The target is the archaeal ubiquinone/menaquinone biosynthesis C-methyltransferase UbiE.

Target sequence: MSLYNWPEYYDIAFSRDLTSDLNFFISCFKKYGPVKKVLEPACGTGVWLIELAKRGYYVVGYDINHHMVKYAKRRIIEEGLEAEVLLGDMRYMKFKEKFDAAIIPINSLGYCLSDDDILNHFQSMAFSLNGIYIVEISCACEDIRKEKKPDEFWISKRGNIIVECLWRPYSYDFNKRLKYIEFKMKVKEGEKCLLYFEEEHKLRLWIYEEFKDLVERGGFQIAEIYDQNYNPVSKEEKITGELGSLYYILTKKGY

Starting binder sequence: MRRRRRRKRPPTPEELEEAEEDFIERVEDIIEYASKSKDVDREELARMFQDAYENFLEDVFGV

Co-folded model of the target and the binder:
Amino acid sequence: MSLYNWPEYYDIAFSRDLTSDLNFFISCFKKYGPVKKVLEPACGTGVWLIELAKRGYYVVGYDINHHMVKYAKRRIIEEGLEAEVLLGDMRYMKFKEKFDAAIIPINSLGYCLSDDDILNHFQSMAFSLNGIYIVEISCACEDIRKEKKPDEFWISKRGNIIVECLWRPYSYDFNKRLKYIEFKMKVKEGEKCLLYFEEEHKLRLWIYEEFKDLVERGGFQIAEIYDQNYNPVSKEEKITGELGSLYYILTKKGY
Amino acid sequence: MRRRRRRKRPPTPEELEEAEEDFIERVEDIIEYASKSKDVDREELARMFQDAYENFLEDVFGV
Repeated sequence: MSLYNWPEYYDIAFSRDLTSDLNFFISCFKKYGPVKKVLEPACGTGVWLIELAKRGYYVVGYDINHHMVKYAKRRIIEEGLEAEVLLGDMRYMKFKEKFDAAIIPINSLGYCLSDDDILNHFQSMAFSLNGIYIVEISCACEDIRKEKKPDEFWISKRGNIIVECLWRPYSYDFNKRLKYIEFKMKVKEGEKCLLYFEEEHKLRLWIYEEFKDLVERGGFQIAEIYDQNYNPVSKEEKITGELGSLYYILTKKGY
Repeated sequence: MRRRRRRKRPPTPEELEEAEEDFIERVEDIIEYASKSKDVDREELARMFQDAYENFLEDVFGV
């Protein structure tokens, strides 16, 4: 996917204030702590690693994309931070060392498409973690035949660079639990087009009970669920996409 | 290897240096991965090195 081959433009396109989410993650770390060493699968440009490192955590991230790893390593050096960024595939990566907590925000886990890949991911994480795993995903609507998300178009700017993006969910394969996204990016400097591409992203279409089953078979349990305002969501409530994106606080089973 | 034929001019010295530097970094990343990973799948590791090599050839000889 070309988007992830352009980490500088990715950072411009997806830049946002992380403060509220960061404070929420840290509050979870304190509740289930102590936490010193934090792991982030599919870390991308490392924005979470950087913010956690500034606050005194020992942070390790990994990403399958060489461009992301290179960019994140460079940023860590430039900011004078102590963090590690590694090449790794979240479906299989198991660490020799153990971590006190992990996070995977913004539905990055959705790039694990098959049940087997998701199960392998959770089993690998359960091996590598002593503590909690915070997972952010959005489930499908209660009636999956009505699953429809609006097209998103946005423009981001940094200095004289302008990045224009389209994110369009256009097709679903309910049998395979997949959604298909048309993504377009245009990068401009003044009137000069620096980059243009169109591509398809495939993402997992999450059904809560299936997600829960994979979590449990993977060696975790769902301890708590929070909404985007960081309010608790009852585990007895029907968990569907109408609730929006949710944070799942996972704890290990039987340790 | 991809079935590509050369469609571009030869790389400039700068472009070649960038391609070499990128290749070295990818190899170093793979070695670091292997050093940190609990279980290294030999087939996966071989594919990672092959991908790095193929990317280098693509950078040098074009699309």

Nothing here was tested at the bench: all structures and all changes in binding are computed predictions.

## Round 1

Glu25Asp/Arg26Ala, in the binder's first helix, is predicted to destabilize the complex severely. Originally, Glu25 forms a salt bridge with target Lys70, while Arg26 lies against target His66 and hydrogen-bonds to His67. Shortening both may loosen the hold on this target helix, but the variant cannot be placed reliably. The starting sequence remains the working design.

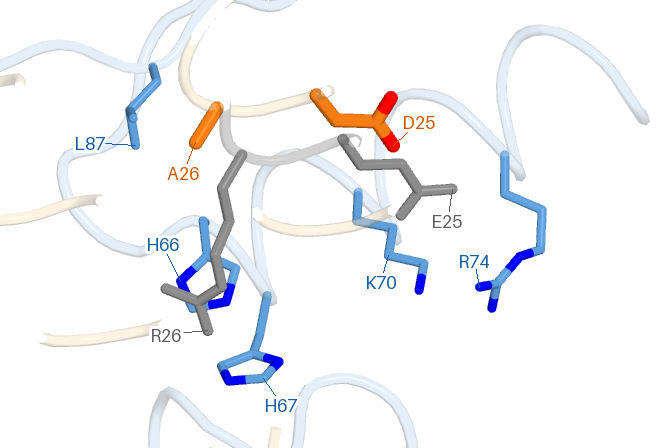
Arg26Ala and Glu25Asp near target His66, His67 and Lys70, with old side chains gray, new ones orange and target residues blue. Throughout, dashed lines are the polar contacts of just the one model drawn; only those that persist from model to model count as bonds in the text.

## Round 2

With Asp29Met/Ser37Ile, predicted binding is improved. In the first helix, Met29 gives up the aspartate's salt bridge to target Lys73, keeps Leu87 and adds packing against His66, Val69 and Lys70. In the binder's loop, Ile37 extends the serine's contact with target Met93 to Lys94 and Phe95. Either substitution may help by burying nonpolar surface, and both enter the working design.

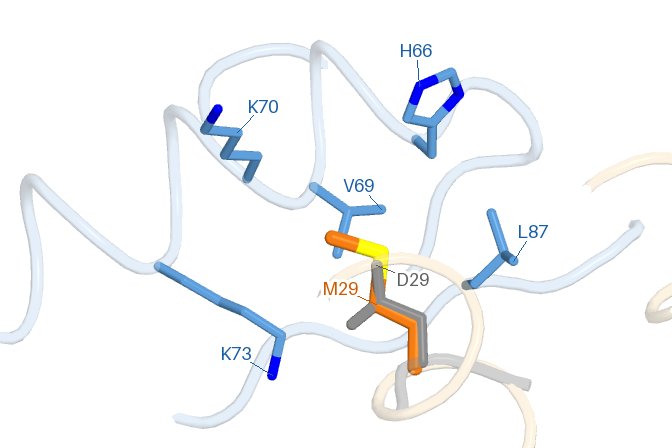
Asp29Met among target His66, Val69, Lys70, Lys73 and Leu87.

## Round 3

Glu44Tyr/Glu58Asp, in the second helix, is expected to enhance affinity. Glu44 has no persistent contact, whereas Tyr44 rests against target Asp89 and Tyr92 and hydrogen-bonds to the Asp89 backbone. Binder Tyr33 also gains a hydrogen bond to the target Tyr92 backbone, and binder Asp41 meets that residue. Position 58 stays off the interface, so the likelier cause is a neutral ring replacing an acid near an acidic target loop. Both substitutions are carried forward.

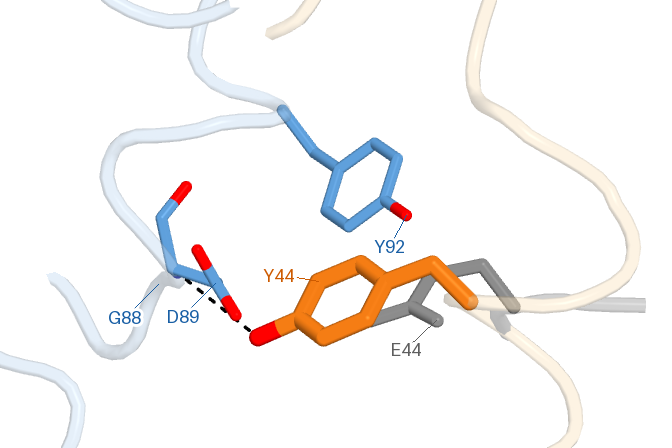
Glu44Tyr beside target Gly88, Asp89 and Tyr92.

## Round 4

The predicted effect of Glu25Asp/Ile37Met is negative. Asp25 preserves the salt bridge to target Lys70 but no longer packs against it, and Met37 touches the same target residues as isoleucine. The shorter acid or the more flexible methionine could be responsible. Neither is kept.

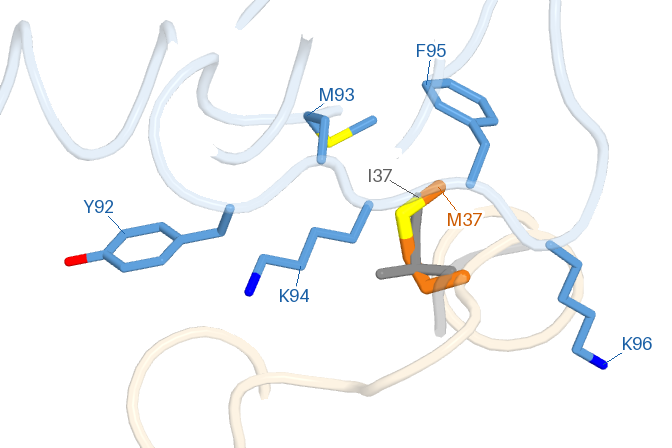
Ile37Met alongside target Met93, Lys94 and Phe95.

## Round 5

Glu32Gln/Lys36His is predicted to diminish binding and is dropped. These first-helix residues trade their salt bridges, to target Lys73 and Glu84 respectively, for hydrogen bonds. His36 adds contact with target Phe95, but binder Tyr33 and Asp41 disengage from target Tyr92. The result suggests that complementary charge is useful here.

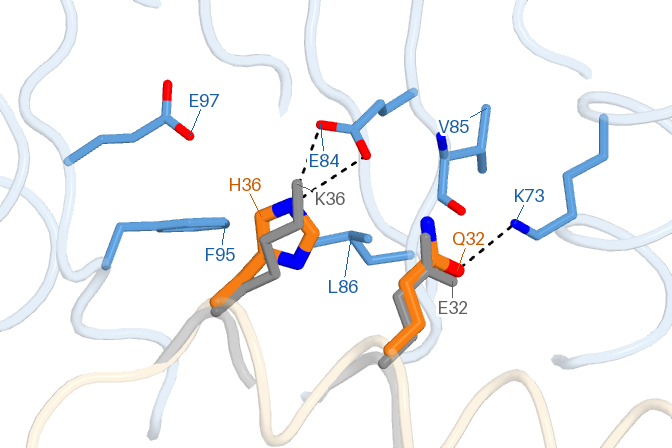
Lys36His and Glu32Gln near target Lys73, Glu84, Leu86 and Phe95.

## Round 6

Predicted binding is sharply reduced by Lys38Leu/Met48Gln, which yields no dependable binding mode and is discarded. In the working design, loop residue Lys38 pairs its backbone with that of target Lys94 and touches Phe127, while Met48 in the second helix covers target Leu87. A polar glutamine may suit that leucine poorly, although Leu38 could also be at fault.

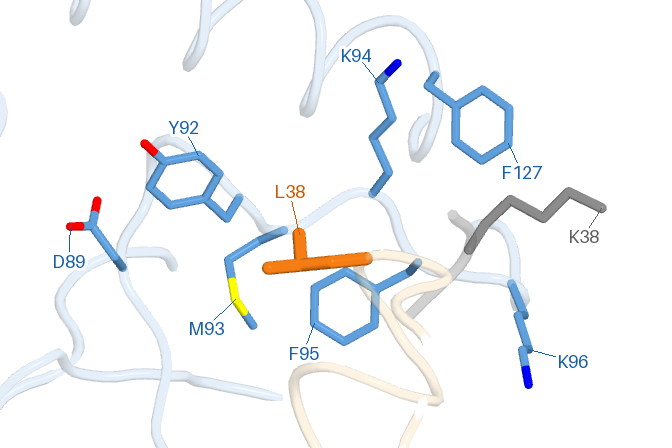
Lys38Leu, overlaid on the earlier pose, near target Lys94, Lys96 and Phe127.

## Round 7

Glu25Trp/Lys36Trp is expected to reduce affinity greatly. Trp25 spreads over target His66, Val69 and Lys70, and Trp36 adds Val60 and Phe95, but the salt bridges to target Lys70 and Glu84 disappear. Binder Met29 also loses target Val69 and Lys70, perhaps crowded out by Trp25. The extra bulk apparently cannot offset these losses, and the working design stands.

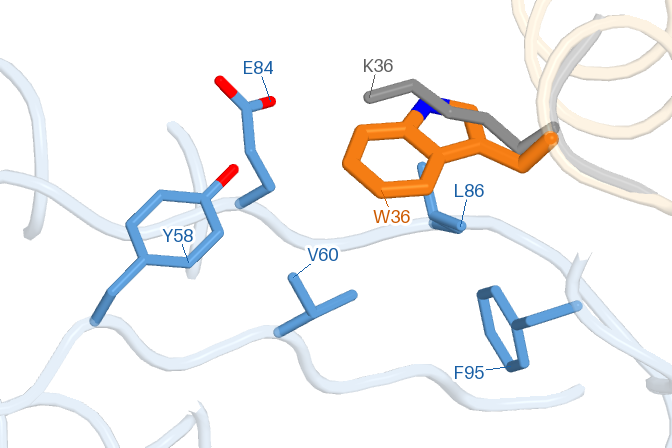
Lys36Trp near target Val60, Glu84, Leu86 and Phe95.

## Round 8

For Arg26Thr/Tyr33Ile, the predicted effect is strongly negative. Thr26 hydrogen-bonds to target His66, where arginine packed. Ile33 touches target Leu87 but gives up the tyrosine's contacts with Gly88 and Met93 and its hydrogen bond to the Tyr92 backbone. Losing the long, hydroxyl-tipped ring is the more plausible cause, though it is not isolated. The pair is set aside.

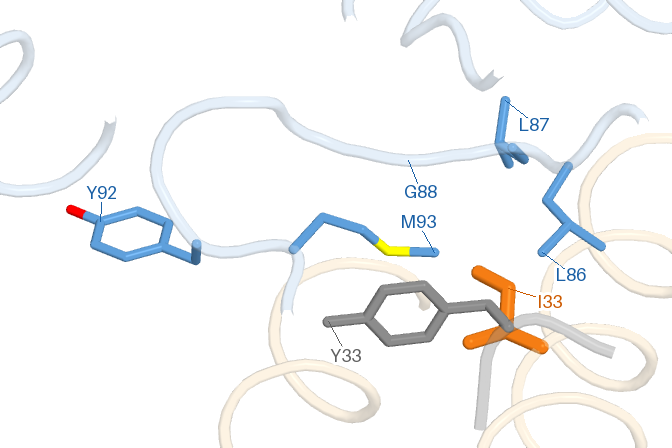
Tyr33Ile near target Leu87, Gly88, Tyr92 and Met93.

## Round 9

Tyr33His/Lys38Thr is predicted to diminish binding drastically and is not adopted. With no reliable placement, the new contacts are unknown. Histidine may be too short to reproduce the bond from Tyr33 to the target Tyr92 backbone, and a branched threonine may disturb the loop's pairing with target Lys94.

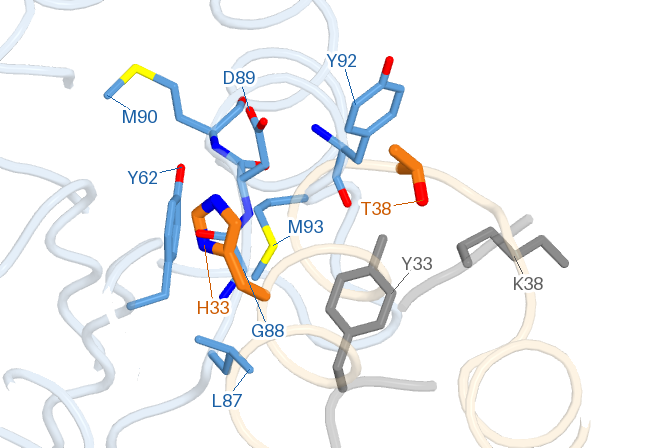
Tyr33His and Lys38Thr, overlaid on the earlier pose, near target Gly88, Tyr92 and Met93.

## Round 10

Glu32Trp/Lys38Leu is predicted to destabilize the complex heavily, leaving its arrangement uncertain. Tryptophan removes the charge that pairs with target Lys73 and adds bulk beside Leu86. Leu38 is shared with round 6, which casts suspicion on it, but it never appears alone. The working design is unchanged.

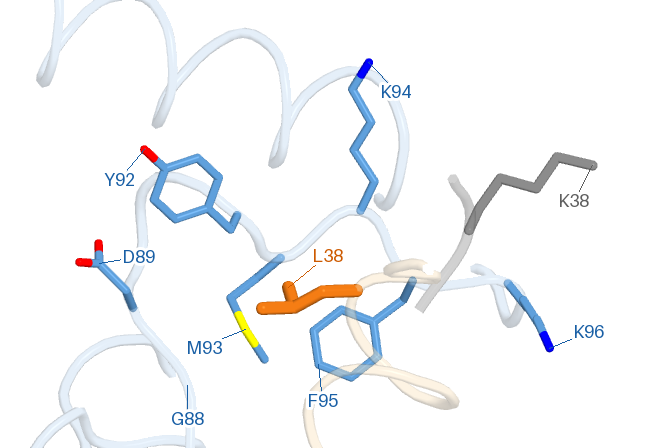
Lys38Leu, superposed on the earlier pose, beside target Met93, Lys94 and Lys96.

## Round 11

Arg26His/Ile31Leu/Lys38Ala/Arg42Glu is predicted to boost binding. His26 keeps the contact with target His66. Ala38 retains the backbone bond to target Lys94 and the contact with Phe127, and adds Lys96, so a lysine side chain appears unnecessary here. Positions 31 and 42 have no lasting target contact before or after. Less positive charge near the target's lysines may help, but no single substitution can be credited. All four join the working design.

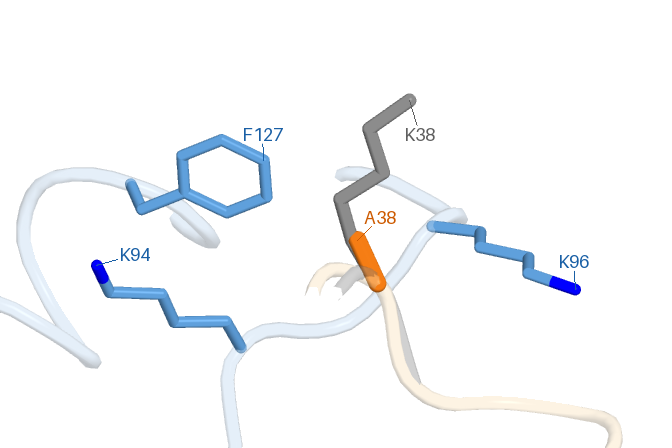
Lys38Ala with target Lys94, Lys96 and Phe127.

## Round 12

Ala34Val/Phe61Tyr is expected to reduce affinity substantially, and no trustworthy complex emerges. Ala34, in the first helix, only grazes target Lys96, and Phe61, in the second, has no regular target contact. The contacts do not explain the loss, although disturbed packing within the binder is possible. Both are rejected.

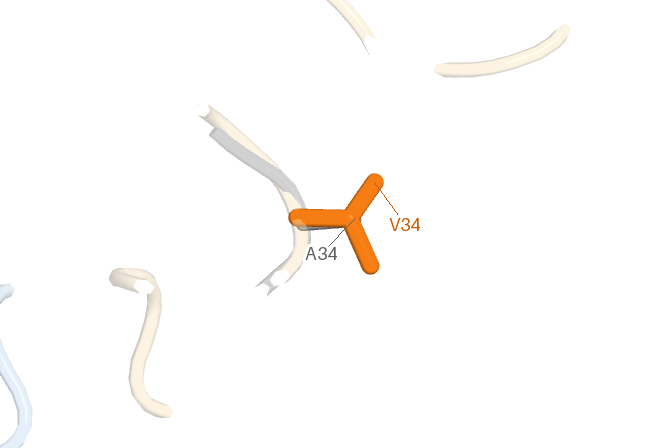
Ala34Val, with no target residue close enough to be drawn.

## Round 13

With His26Tyr/Ala34Gly/Ile37Leu/Tyr44Asp, predicted binding is reduced. Tyr26 adds contact with target Leu87, but Leu37 loses Lys94, and Gly34 no longer brushes Lys96. Asp44 forfeits the tyrosine's interactions with target Asp89 and scarcely reaches Tyr92, from which binder Tyr33 and Asp41 also detach. This largely reverses the contacts gained in round 3, a plausible reason for the decline. None is retained.

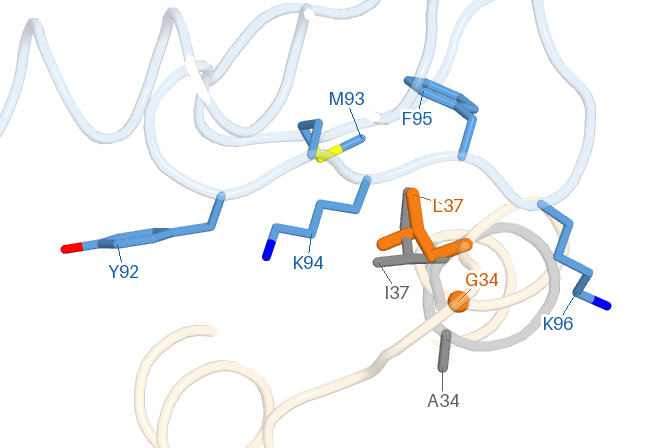
Ile37Leu and Ala34Gly near target Met93, Lys94, Phe95 and Lys96.

## Round 14

Asp22Gln/Glu32Ala/Tyr33Phe/Lys36Glu, all in the first helix, has a strongly negative predicted effect and is discarded. The set removes the acids that pair with target Lys70 and Lys73, deletes the hydroxyl that can bond to the Tyr92 backbone, and puts a like charge opposite Glu84. Any of these could matter, and the variant has no credible docked structure to distinguish them.

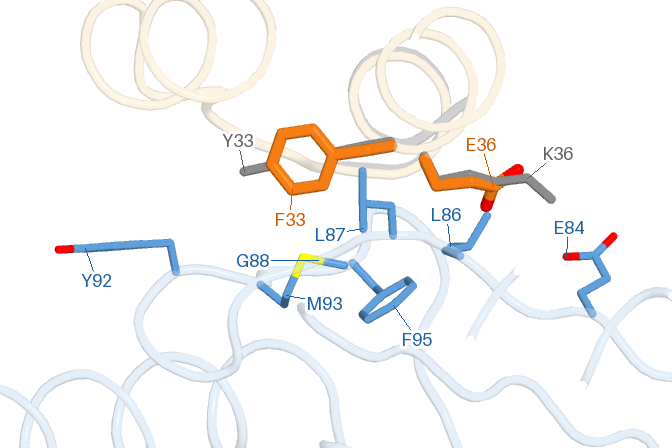
Lys36Glu and Tyr33Phe near target Glu84, Leu86, Tyr92 and Met93.

## Round 15

Ser35Asn/Asn55Glu is predicted to destabilize the complex. Asn35 keeps the backbone hydrogen bond to target Lys96. In the second helix, Glu55 packs against target His66 and hydrogen-bonds to His67, which asparagine only skims. Apart from binder Asp41 losing target Tyr92, the contacts offer little explanation. The working design stays.

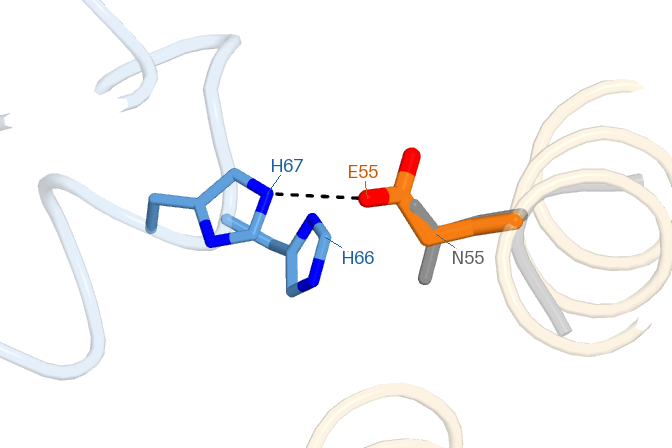
Asn55Glu beside target His66 and His67.

## Round 16

Predicted binding is essentially unchanged by Pro11Ile/Ser35Asp. Position 11, ahead of the first helix, stays clear of the target. Asp35 maintains the backbone hydrogen bond to target Lys96, which apparently does not require serine. Neither substitution is carried forward.

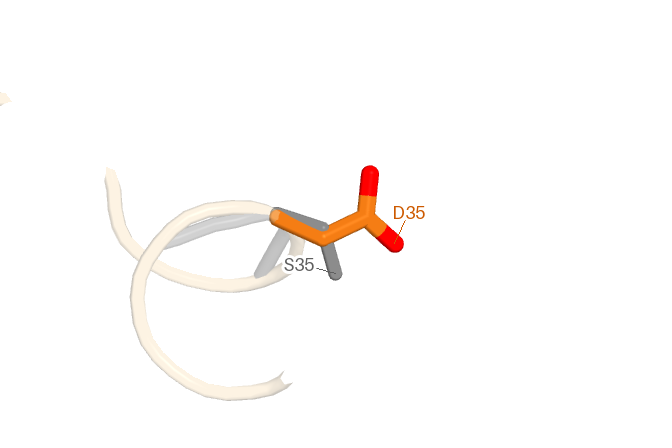
Ser35Asp, with no target residue near enough to be shown.

## Final design

The best design is that of round 11, which carries Arg26His/Asp29Met/Ile31Leu/Ser37Ile/Lys38Ala/Arg42Glu/Glu44Tyr/Glu58Asp. Its interface is modelled with confidence, and its predicted binding is greatly improved over the start.

Final binder sequence: MRRRRRRKRPPTPEELEEAEEDFIEHVEMILEYASKIADVDEEYLARMFQDAYENFLDDVFGV

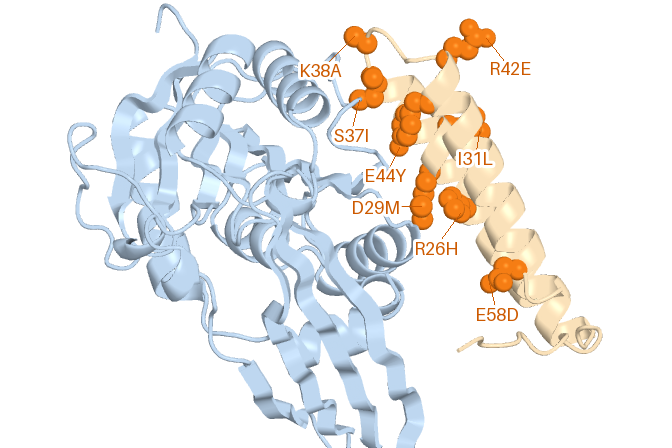
The final complex, with the target pale blue, the binder pale orange and side chains that differ from the start as orange spheres.

Because substitutions always come in groups, preferences at single positions are inferences. Along the binder's first helix, the predictions favor complementary charges: Asp22 and Glu25 for target Lys70, Glu32 for Lys73, and Lys36 for Glu84. They favor nonpolar side chains in the form of Met29 against target Val69 and Leu87, Met48 against Leu87, and Ile37 against Met93 and Phe95, with His26 accommodated beside target His66. Tyrosines at binder positions 33 and 44 suit the target loop bearing Asp89 and Tyr92, combining ring packing with hydrogen bonds to its backbone. Binder residues 35, 36 and 38 hold target Lys94 and Lys96 through backbone bonds, and a small alanine suffices at 38.

The predictions argue against neutralizing or reversing the paired charges, replacing Tyr33, or placing an acid at 44. They also disfavor variants with leucine or threonine at 38, or with tryptophan at 25, 32 or 36, even where the larger side chain touches more of the target.